The starting design is a nanobody modelled against a YlxR family protein from Tomitella. Its three binding loops (CDRs) sit on a mostly helical surface, and its framework meets the target's C-terminal tail.

Target: MARFGTEARHRSGSSVAPVRTCVGCRGRGFRTDLLRVVSRPAQESKAGVSAPQDAVAASVVPDPRRRLPGRGAWIHPSWECVHAAERRRAFARALRVRGNPDTRPLAEYMAQIAPVRGGADGR

Starting nanobody: QVQLQESGGGLVQPGGSLRLSCAASGFTSDIAAYRWYRQAPGEEREFVAFIIPSNGLTNYADSVKGRFTISRDNGKNTLYLQMNSLKPEDTAVYFCVAILVSFGPSWGQGTQVTVSS

In silico complex, binder last:
């Protein structure tokens, strides 16, 4: 894909797209070129079931359709920016969650849409 | 933190089949996705297929759709690529790749597949 993942063009009919800061590289970009992410809270114990097996940290969930509620953060849909945000713990700060949120849902989404870099250390 | 070991490559006639395996070890809970790539001599690496362990979602390059099947064995941390109806243009080194949540990708050593009469 030559452009940001899921869309072939910028939003239709827009004269000016809002600008956001990527939490990975800290660069500014048009919202149309960034992926929105939100937090999903840690699961609480459920009445009437076994001890919760996924009662762990909150998670970072991709929101490519921009429909999920809550505080959002914005990131370039690239492995470089995702891993930079991980190293700097930027998701926790931007989403106002405690601890180190689980980014597996975001990584799984990225694995579907982004190329794997095999650059300097590839075979 | 993740080690990958491919096996199952070899020489096969056109129209034949091979099944590649990739054994994952180490911190395998950090794996978000597995991919197969291939590289023919003098060519860039080419995406072949992926699978996402958590939901079983798969996808394939157009050049292999309907002929190749990616799968995994949850109990053994083993990834497979079943290759049917092999053609000379499938000749390449095949690499298993683990896409990690916390780190850059981890690559296997590769296994040679040669399709020749």
């Amino acid at each position: 894909m030559a452009r940001f993942g899921t869309e072939a063009r910028h939003r239709s009919g827009s004269s000016v797209a809002p600008v956001r800061t990527c939490v990975g590289c800290r660069g500014r970009g048009f919202r149309t070129d960034l992926l929105r992410v939100v937090s999903r809270p840690a699961q609480e114990s459920k009445a009437g079931v076994s001890a919760p097996q996924d009662a762990v940290a909150a998670s970072v969930v991709p929101d490519p359709r921009r429909r999920l509620p809550g505080r959002g953060a914005w990131i370039h849909p690239s492995w470089e920016c995702v891993h930079a945000a991980e190293r700097r713990r930027a998701f926790a700060r931007a989403l106002r969650v405690r601890g180190n949120p689980d980014t597996r849902p975001l990584a799984e989404y990225m694995a579907q849409i982004a190329p794997v870099r095999g650059g300097a250390d590839g075979r | 933190q993740v080690q990958l070991q491919e096996s199952g490559g070899g020489l096969v006639q056109p129209g034949g089949s091979l099944r590649l395996s990739c054994a994952a070890s180490g911190f395998t809970s950090d794996i978000a996705a597995y991919r197969w790539y291939r590289q023919a001599p003098g060519e860039e690496r080419e995406f072949v297929a992926f699978i996402i362990p958590s939901n079983g979602l798969t996808n394939y390059a157009d050049s292999v759709k309907g002929r190749f099947t990616i799968s995994r064995d949850n109990g053994k941390n083993t990834l497979y690529l079943q290759m049917n109806s092999l053609k000379p243009e499938d000749t390449a080194v095949y690499f298993c790749v683990a896409i990690l949540v916390s780190f850059g990708p981890s690559w296997g050593q590769g296994t040679q597949v040669t399709v020749s009469s």

CDR1 and CDR2 line the target helix bearing Arg104, Glu108 and Gln112, CDR3 reaches target Trp79 and His83, and framework Tyr37 and Trp107 rest against target Val116. Residues are the nanobody's unless marked as the target's, and numbering is sequential, following no antibody scheme. Each design is compared with its parent, the best design so far. All structures and outcomes are computed predictions, untested by experiment.

## Design 1

Ser29 in CDR1 makes a backbone hydrogen bond to target Arg104. Is binding lost with S29P?

Result: No, it is predicted to be preserved, and the parent stays. Pro29 has no stable contact, suggesting that this bond is dispensable.

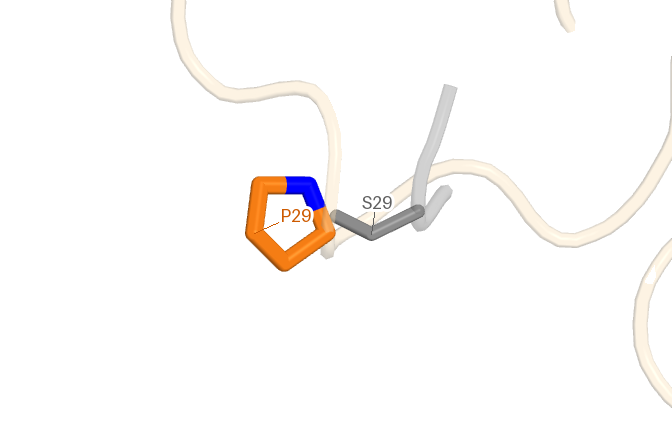
S29P, with the old side chain gray and the new orange; target residues, blue in other close-ups, are too distant to appear. Throughout, dashed lines are the polar contacts of just the one model drawn; the text follows the consensus of the predictions, so the two can differ.

## Design 2

Phe50 in CDR2 lies against target Gln112, while Ser102 in CDR3 has no steady partner. Is binding gained or reduced with F50L/S102K?

Result: Gained, by prediction, and this becomes the parent. Leu50 grazes target Ala111 and Gln112, and Lys102 brushes target His83, Glu86 and Asn100. A positive charge near the glutamate may help, but neither mutation is tested alone here.

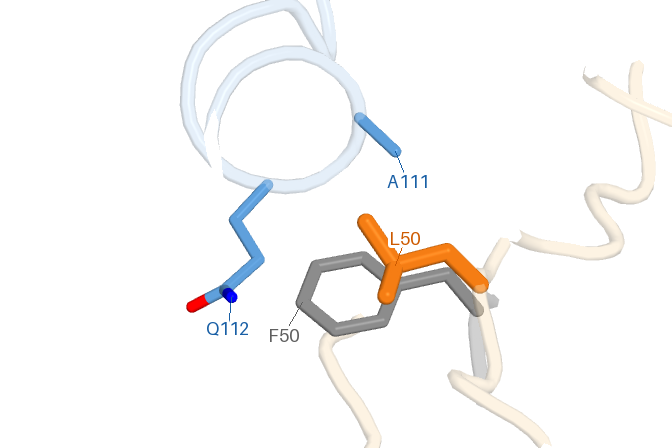
F50L beside target Ala111 and Gln112.

## Design 3

Ile52 in CDR2 contacts target Glu108 and Gln112, and Phe103 in CDR3 makes a backbone hydrogen bond to target His83. If I52N/F103T were the only difference from the parent, would binding remain the same?

Result: No, predicted binding would fall sharply. No reliable pose emerges, so the loss of two hydrophobic side chains is only a plausible cause.

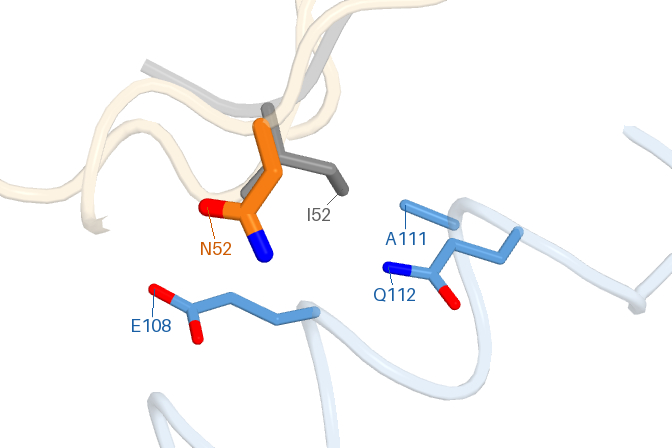
I52N beside target Glu108, Ala111 and Gln112.

## Design 4

In CDR3, Val101 rests on target Arg104 and Ala107, and Lys102 skims target His83, Glu86 and Asn100. Does V101N/K102S reduce binding to the target?

Result: Yes, it greatly reduces modelled binding. The nanobody cannot be placed with confidence. Polar asparagine may suit valine's site poorly, though the lysine is lost too.

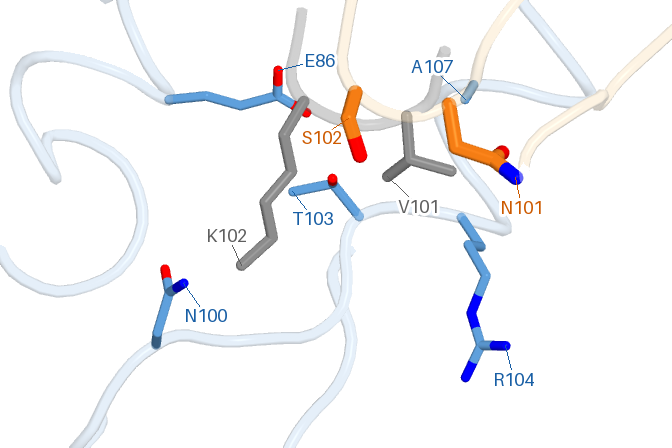
V101N/K102S with target Glu86, Asn100, Thr103, Arg104 and Ala107.

## Design 5

Asn59 in CDR2 has no lasting target contact. Is binding lost with N59Y?

Result: Yes, predicted binding declines. Tyr59 also finds no partner, and Ala32 gains contact with target Glu108. These contacts do not explain the decline.

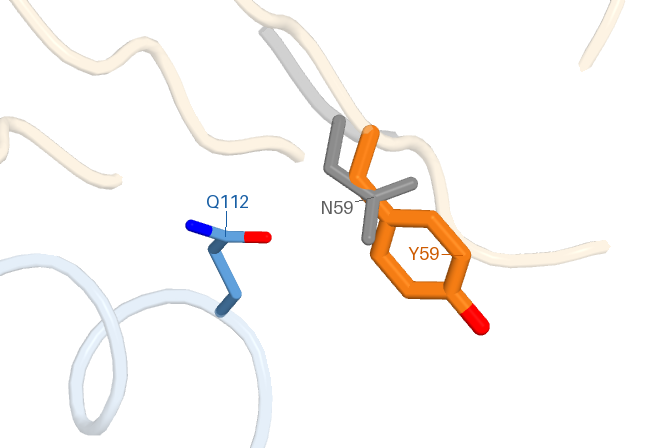
N59Y near target Gln112.

## Design 6

Gly104 in CDR3 only grazes target His83. Is binding gained or reduced with G104Q?

Result: Gained, by a large predicted margin, making this the parent. Gln104 lies against target His83. Phe103 loses its backbone bond to that histidine but gains packing with target Trp79, Val101 adds a backbone hydrogen bond to target Thr103, and Leu50 settles against target Gln112. Replacing flexible glycine probably both adds contact surface and steadies the loop.

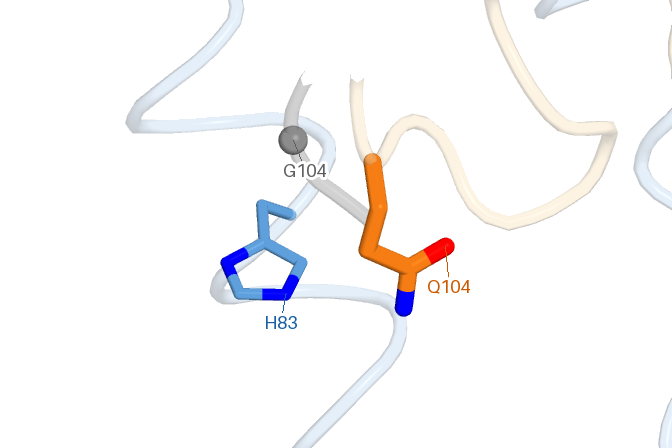
G104Q beside target His83.

## Design 7

Ile31 in CDR1 makes a backbone hydrogen bond to target Arg104. Phe103 nestles among target Trp79, Val82, Glu86, Phe91, Thr103, Leu106 and Ala107. If I31Q/F103S were the only difference, would binding remain the same?

Result: No, computed binding would drop steeply. Gln31 keeps the bond, but Ser103 merely brushes target His83, and Val101 loses its backbone bond. Vacating a largely hydrophobic pocket is probably costly, although I31Q may contribute.

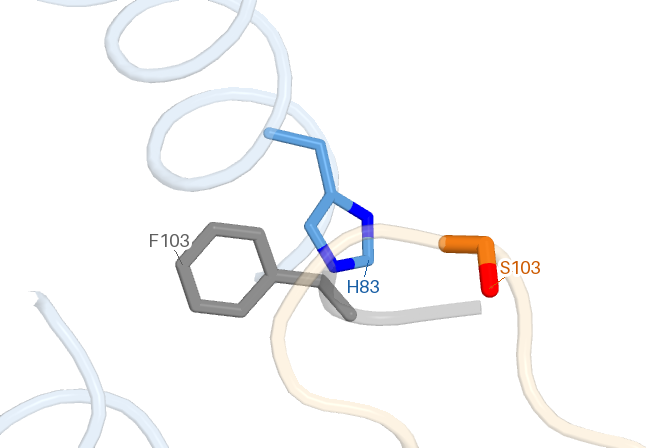
F103S near target His83, with the parent laid onto the new pose.

## Design 8

In CDR1, Ser29 has its backbone bond to target Arg104, while Arg35 hydrogen-bonds to the target backbone at Ala111 and Ala114 and touches target Val116. Does S29G/R35H reduce binding?

Result: No, it increases predicted binding, and both mutations carry forward. Gly29 keeps the bond, and His35 both hydrogen-bonds to and rests on target Ala111. Tyr37 gains contact with target Pro115, and Ile52 with target Gln112. The compact histidine may allow a closer fit, but the credit cannot be divided.

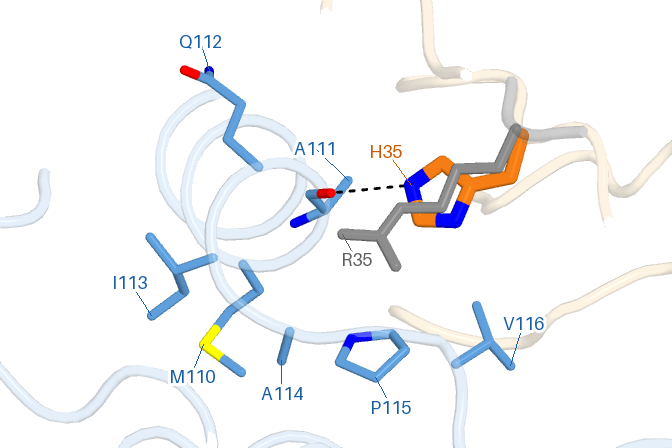
R35H along the target stretch from Met110 to Val116.

## Design 9

Lys102 now forms a salt bridge with target Glu86. Is binding lost with K102S?

Result: No, it is preserved in the model, and the parent stays. Ser102 lightly touches target His83, Glu86 and Thr103. The salt bridge apparently adds little.

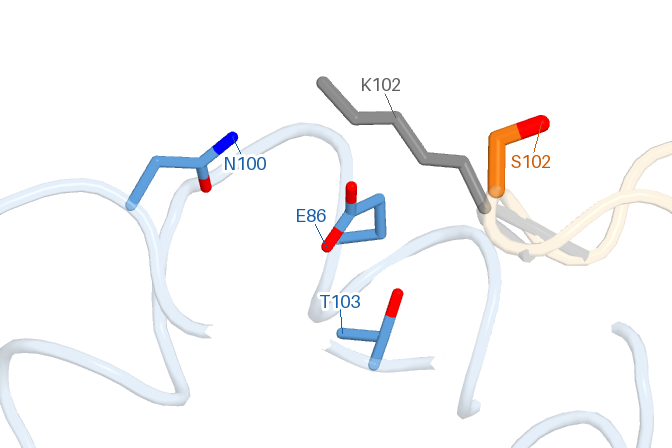
K102S with target Glu86, Asn100 and Thr103.

## Design 10

Ile31 meets target Arg104 through a backbone hydrogen bond. Is binding gained or reduced with I31Q alone?

Result: Reduced, and the predicted loss is large. The nanobody adopts a different pose, with Gln31 just reaching target Arg87. A backbone bond does not explain a need for isoleucine, whose side chain may instead support the shape of CDR1.

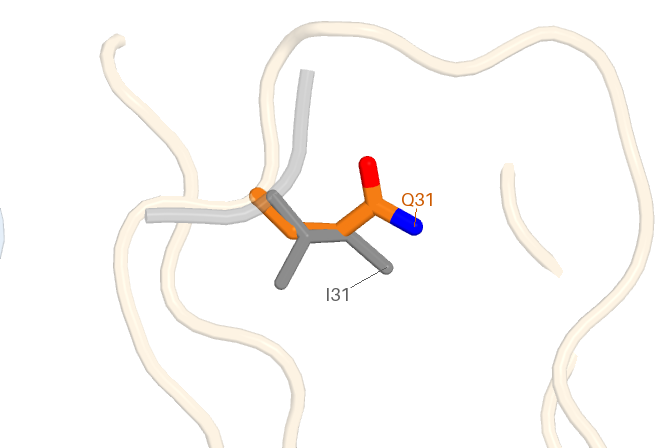
I31Q, with the parent laid onto the new pose and no target residue close enough to draw.

## Design 11

Ile99 in CDR3 contacts target Trp79, Ala111 and Val116. If I99T were the only difference, would binding remain the same?

Result: No, it would be expected to decrease. Thr99 keeps the first two contacts but loses target Val116, which His35 and Val97 now touch. Ile52 and Leu57 lose target Gln112, and Tyr37 loses target Pro115. Smaller, polar threonine probably fills this hydrophobic site less well.

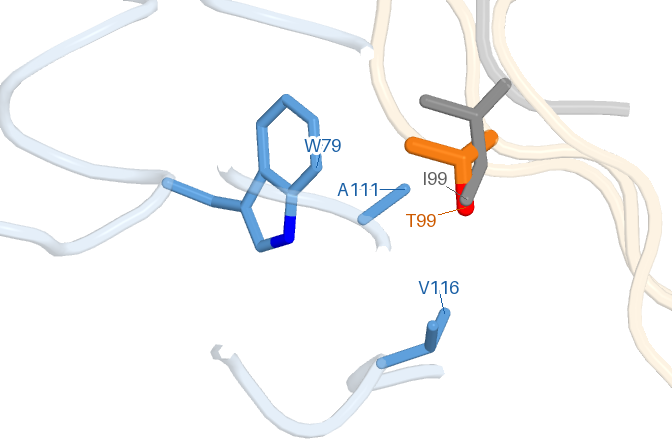
I99T with target Trp79, Ala111 and Val116.

## Design 12

Ala33 in CDR1 makes slight contact with target Ala111. Does A33N reduce binding?

Result: Yes, it severely reduces predicted binding. No dependable pose is found, perhaps because a larger side chain has no room against the helix.

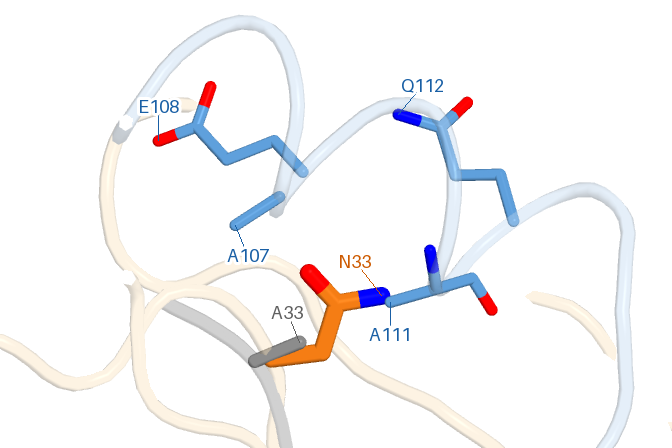
A33N laid onto the parent's pose, with target Ala107, Glu108, Ala111 and Gln112.

## Design 13

Val101 touches target Arg104 and has a backbone bond to target Thr103. Phe103 fills its pocket and again has a backbone bond to target His83. Is binding lost with V101Q/F103M?

Result: Yes, computed binding declines sharply. Gln101 keeps both contacts and adds a hydrogen bond to target Arg104. Met103 stays in the pocket but no longer packs against target His83, Glu86 or Phe91. A flexible chain may replace the ring poorly, though either mutation could be responsible.

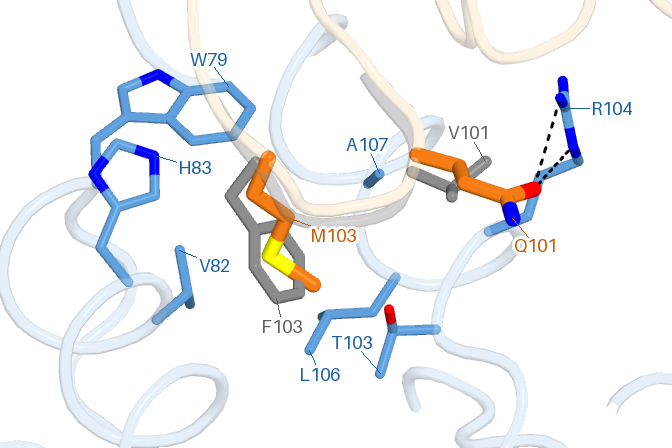
V101Q/F103M with target Trp79, Val82, His83, Thr103, Arg104, Leu106 and Ala107.

## Design 14

Gly29 has a backbone bond to target Arg104, and Ala33 grazes target Ala111. Is binding gained or reduced with G29I/A33L?

Result: Greatly reduced, by prediction. The pose is unresolved, as with A33N, which fits crowding at position 33 without excluding a cost from Ile29.

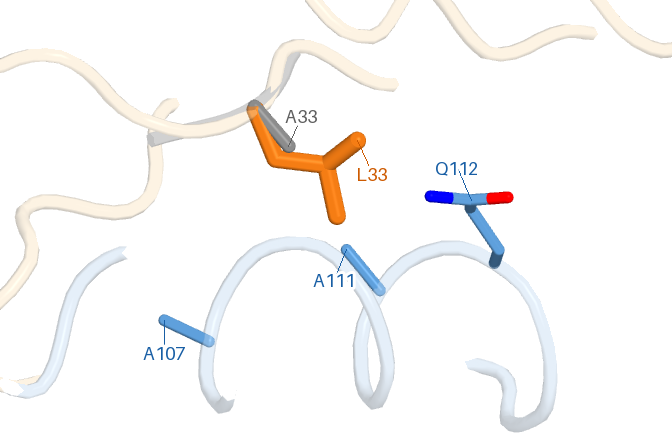
A33L laid onto the parent's pose, with target Ala107, Ala111 and Gln112.

## Design 15

In CDR2, Ser54 hydrogen-bonds to target Glu108, and Leu57 leans on target Gln112. If S54T/L57F were the only difference, would binding remain the same?

Result: Yes, predicted binding would be about the same, so the parent stays. Both contacts persist, probably because threonine retains a hydroxyl and phenylalanine a nonpolar surface.

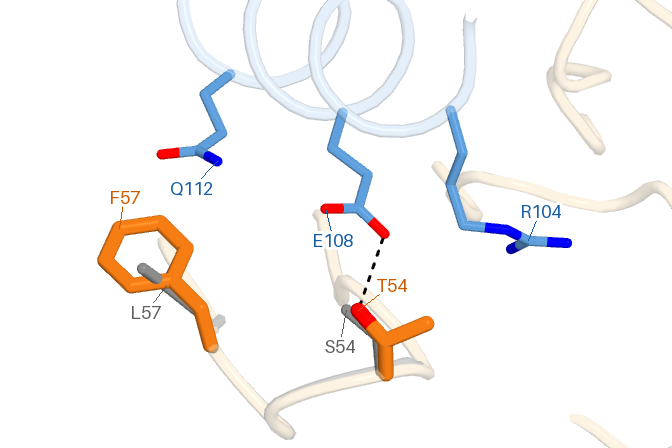
S54T/L57F with target Arg104, Glu108 and Gln112.

## Design 16

Gly29 bonds to target Arg104, and Phe103 occupies the pocket lined by target Trp79 and Phe91. Does G29F/F103G reduce binding?

Result: Yes, modelled binding falls steeply. The pose shifts, Phe29 has no stable partner, and Gly103 only skims target Glu80. His35 and Ile99 both lose their packing with target Ala111. The emptied pocket is a likely cause, although Phe29 may share the blame.

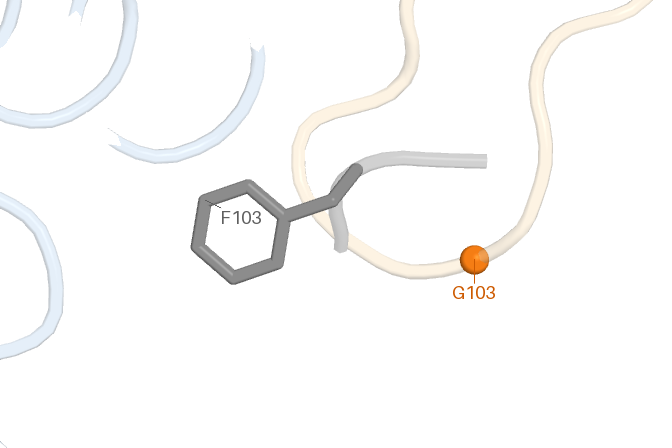
F103G, with the parent laid onto the new pose and no target residue near enough to show.

## Design 17

Gly29 has its backbone bond to target Arg104, and Leu57 touches target Gln112. Is binding lost with G29D/L57F?

Result: No, it is predicted to hold, and the parent is kept. Asp29 and Phe57 make the same contacts, consistent with a backbone bond that does not require glycine.

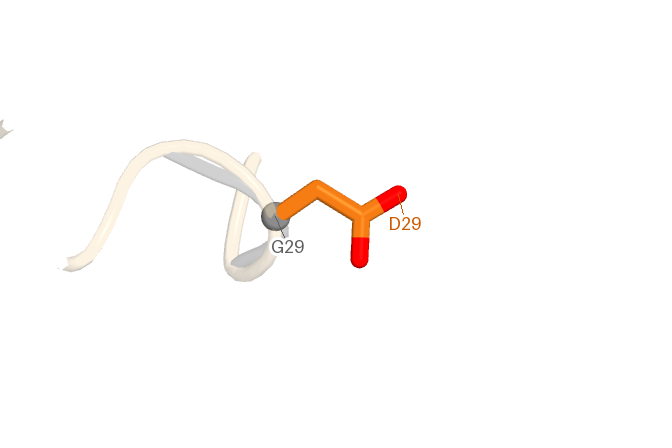
G29D, with no target residue close enough to appear.

## Design 18

Val101 rests on target Arg104 and makes a backbone bond to target Thr103. Is binding gained or reduced with V101I?

Result: Neither; predicted binding is essentially unchanged, and the parent stays. Ile101 keeps both contacts, and framework Arg45 gains a hydrogen bond to the backbone of target Gly118. A similar branched, nonpolar side chain seems to serve equally well.

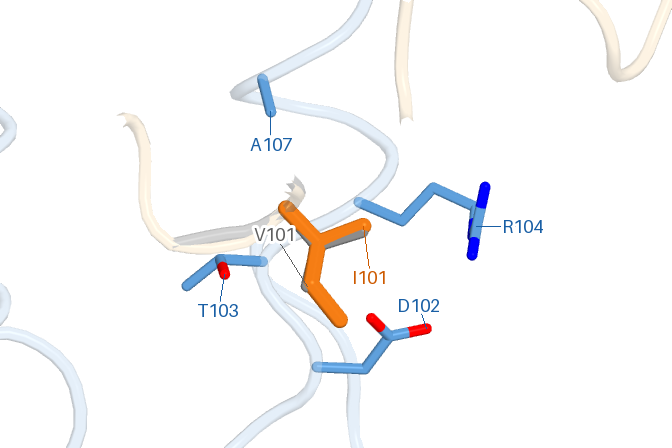
V101I with target Asp102, Thr103, Arg104 and Ala107.

## What the target wants

The best overall is Design 8, which carries S29G/R35H/F50L/S102K/G104Q and is predicted, with a confidently modelled interface, to bind far better than the start.

Final nanobody: QVQLQESGGGLVQPGGSLRLSCAASGFTGDIAAYHWYRQAPGEEREFVALIIPSNGLTNYADSVKGRFTISRDNGKNTLYLQMNSLKPEDTAVYFCVAILVKFQPSWGQGTQVTVSS

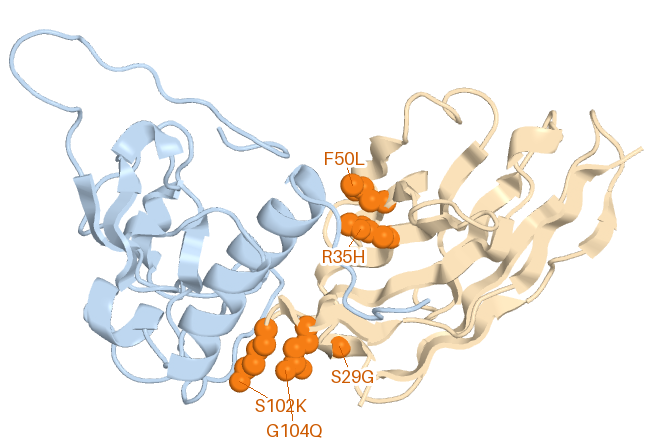
The final complex, with the target pale blue, the nanobody pale orange and side chains that differ from the start as orange spheres.

The predictions favor an interface built around CDR3. Aromatic Phe103 fills the pocket around target Trp79, Val82, Phe91 and Leu106, and every design replacing it fares far worse, though each carries a second mutation. Hydrophobic Ile99 spans target Trp79, Ala111 and Val116, and valine or isoleucine suits position 101. Glutamine in place of Gly104, against target His83, gives the one gain traceable to a single mutation.

In CDR1, the predictions favor isoleucine at 31 and a small alanine at 33, with His35 against target Ala111 favored in combination with Gly29. CDR2 meets target Glu108 and Gln112 with Ile52, a hydroxyl at 54 and either leucine or phenylalanine at 57. Positions 29 and 102 tolerate some variety. The changes to avoid are polar replacements at 31 and 99, and probably 101, added bulk at 33, tyrosine at 59 and loss of the ring at 103.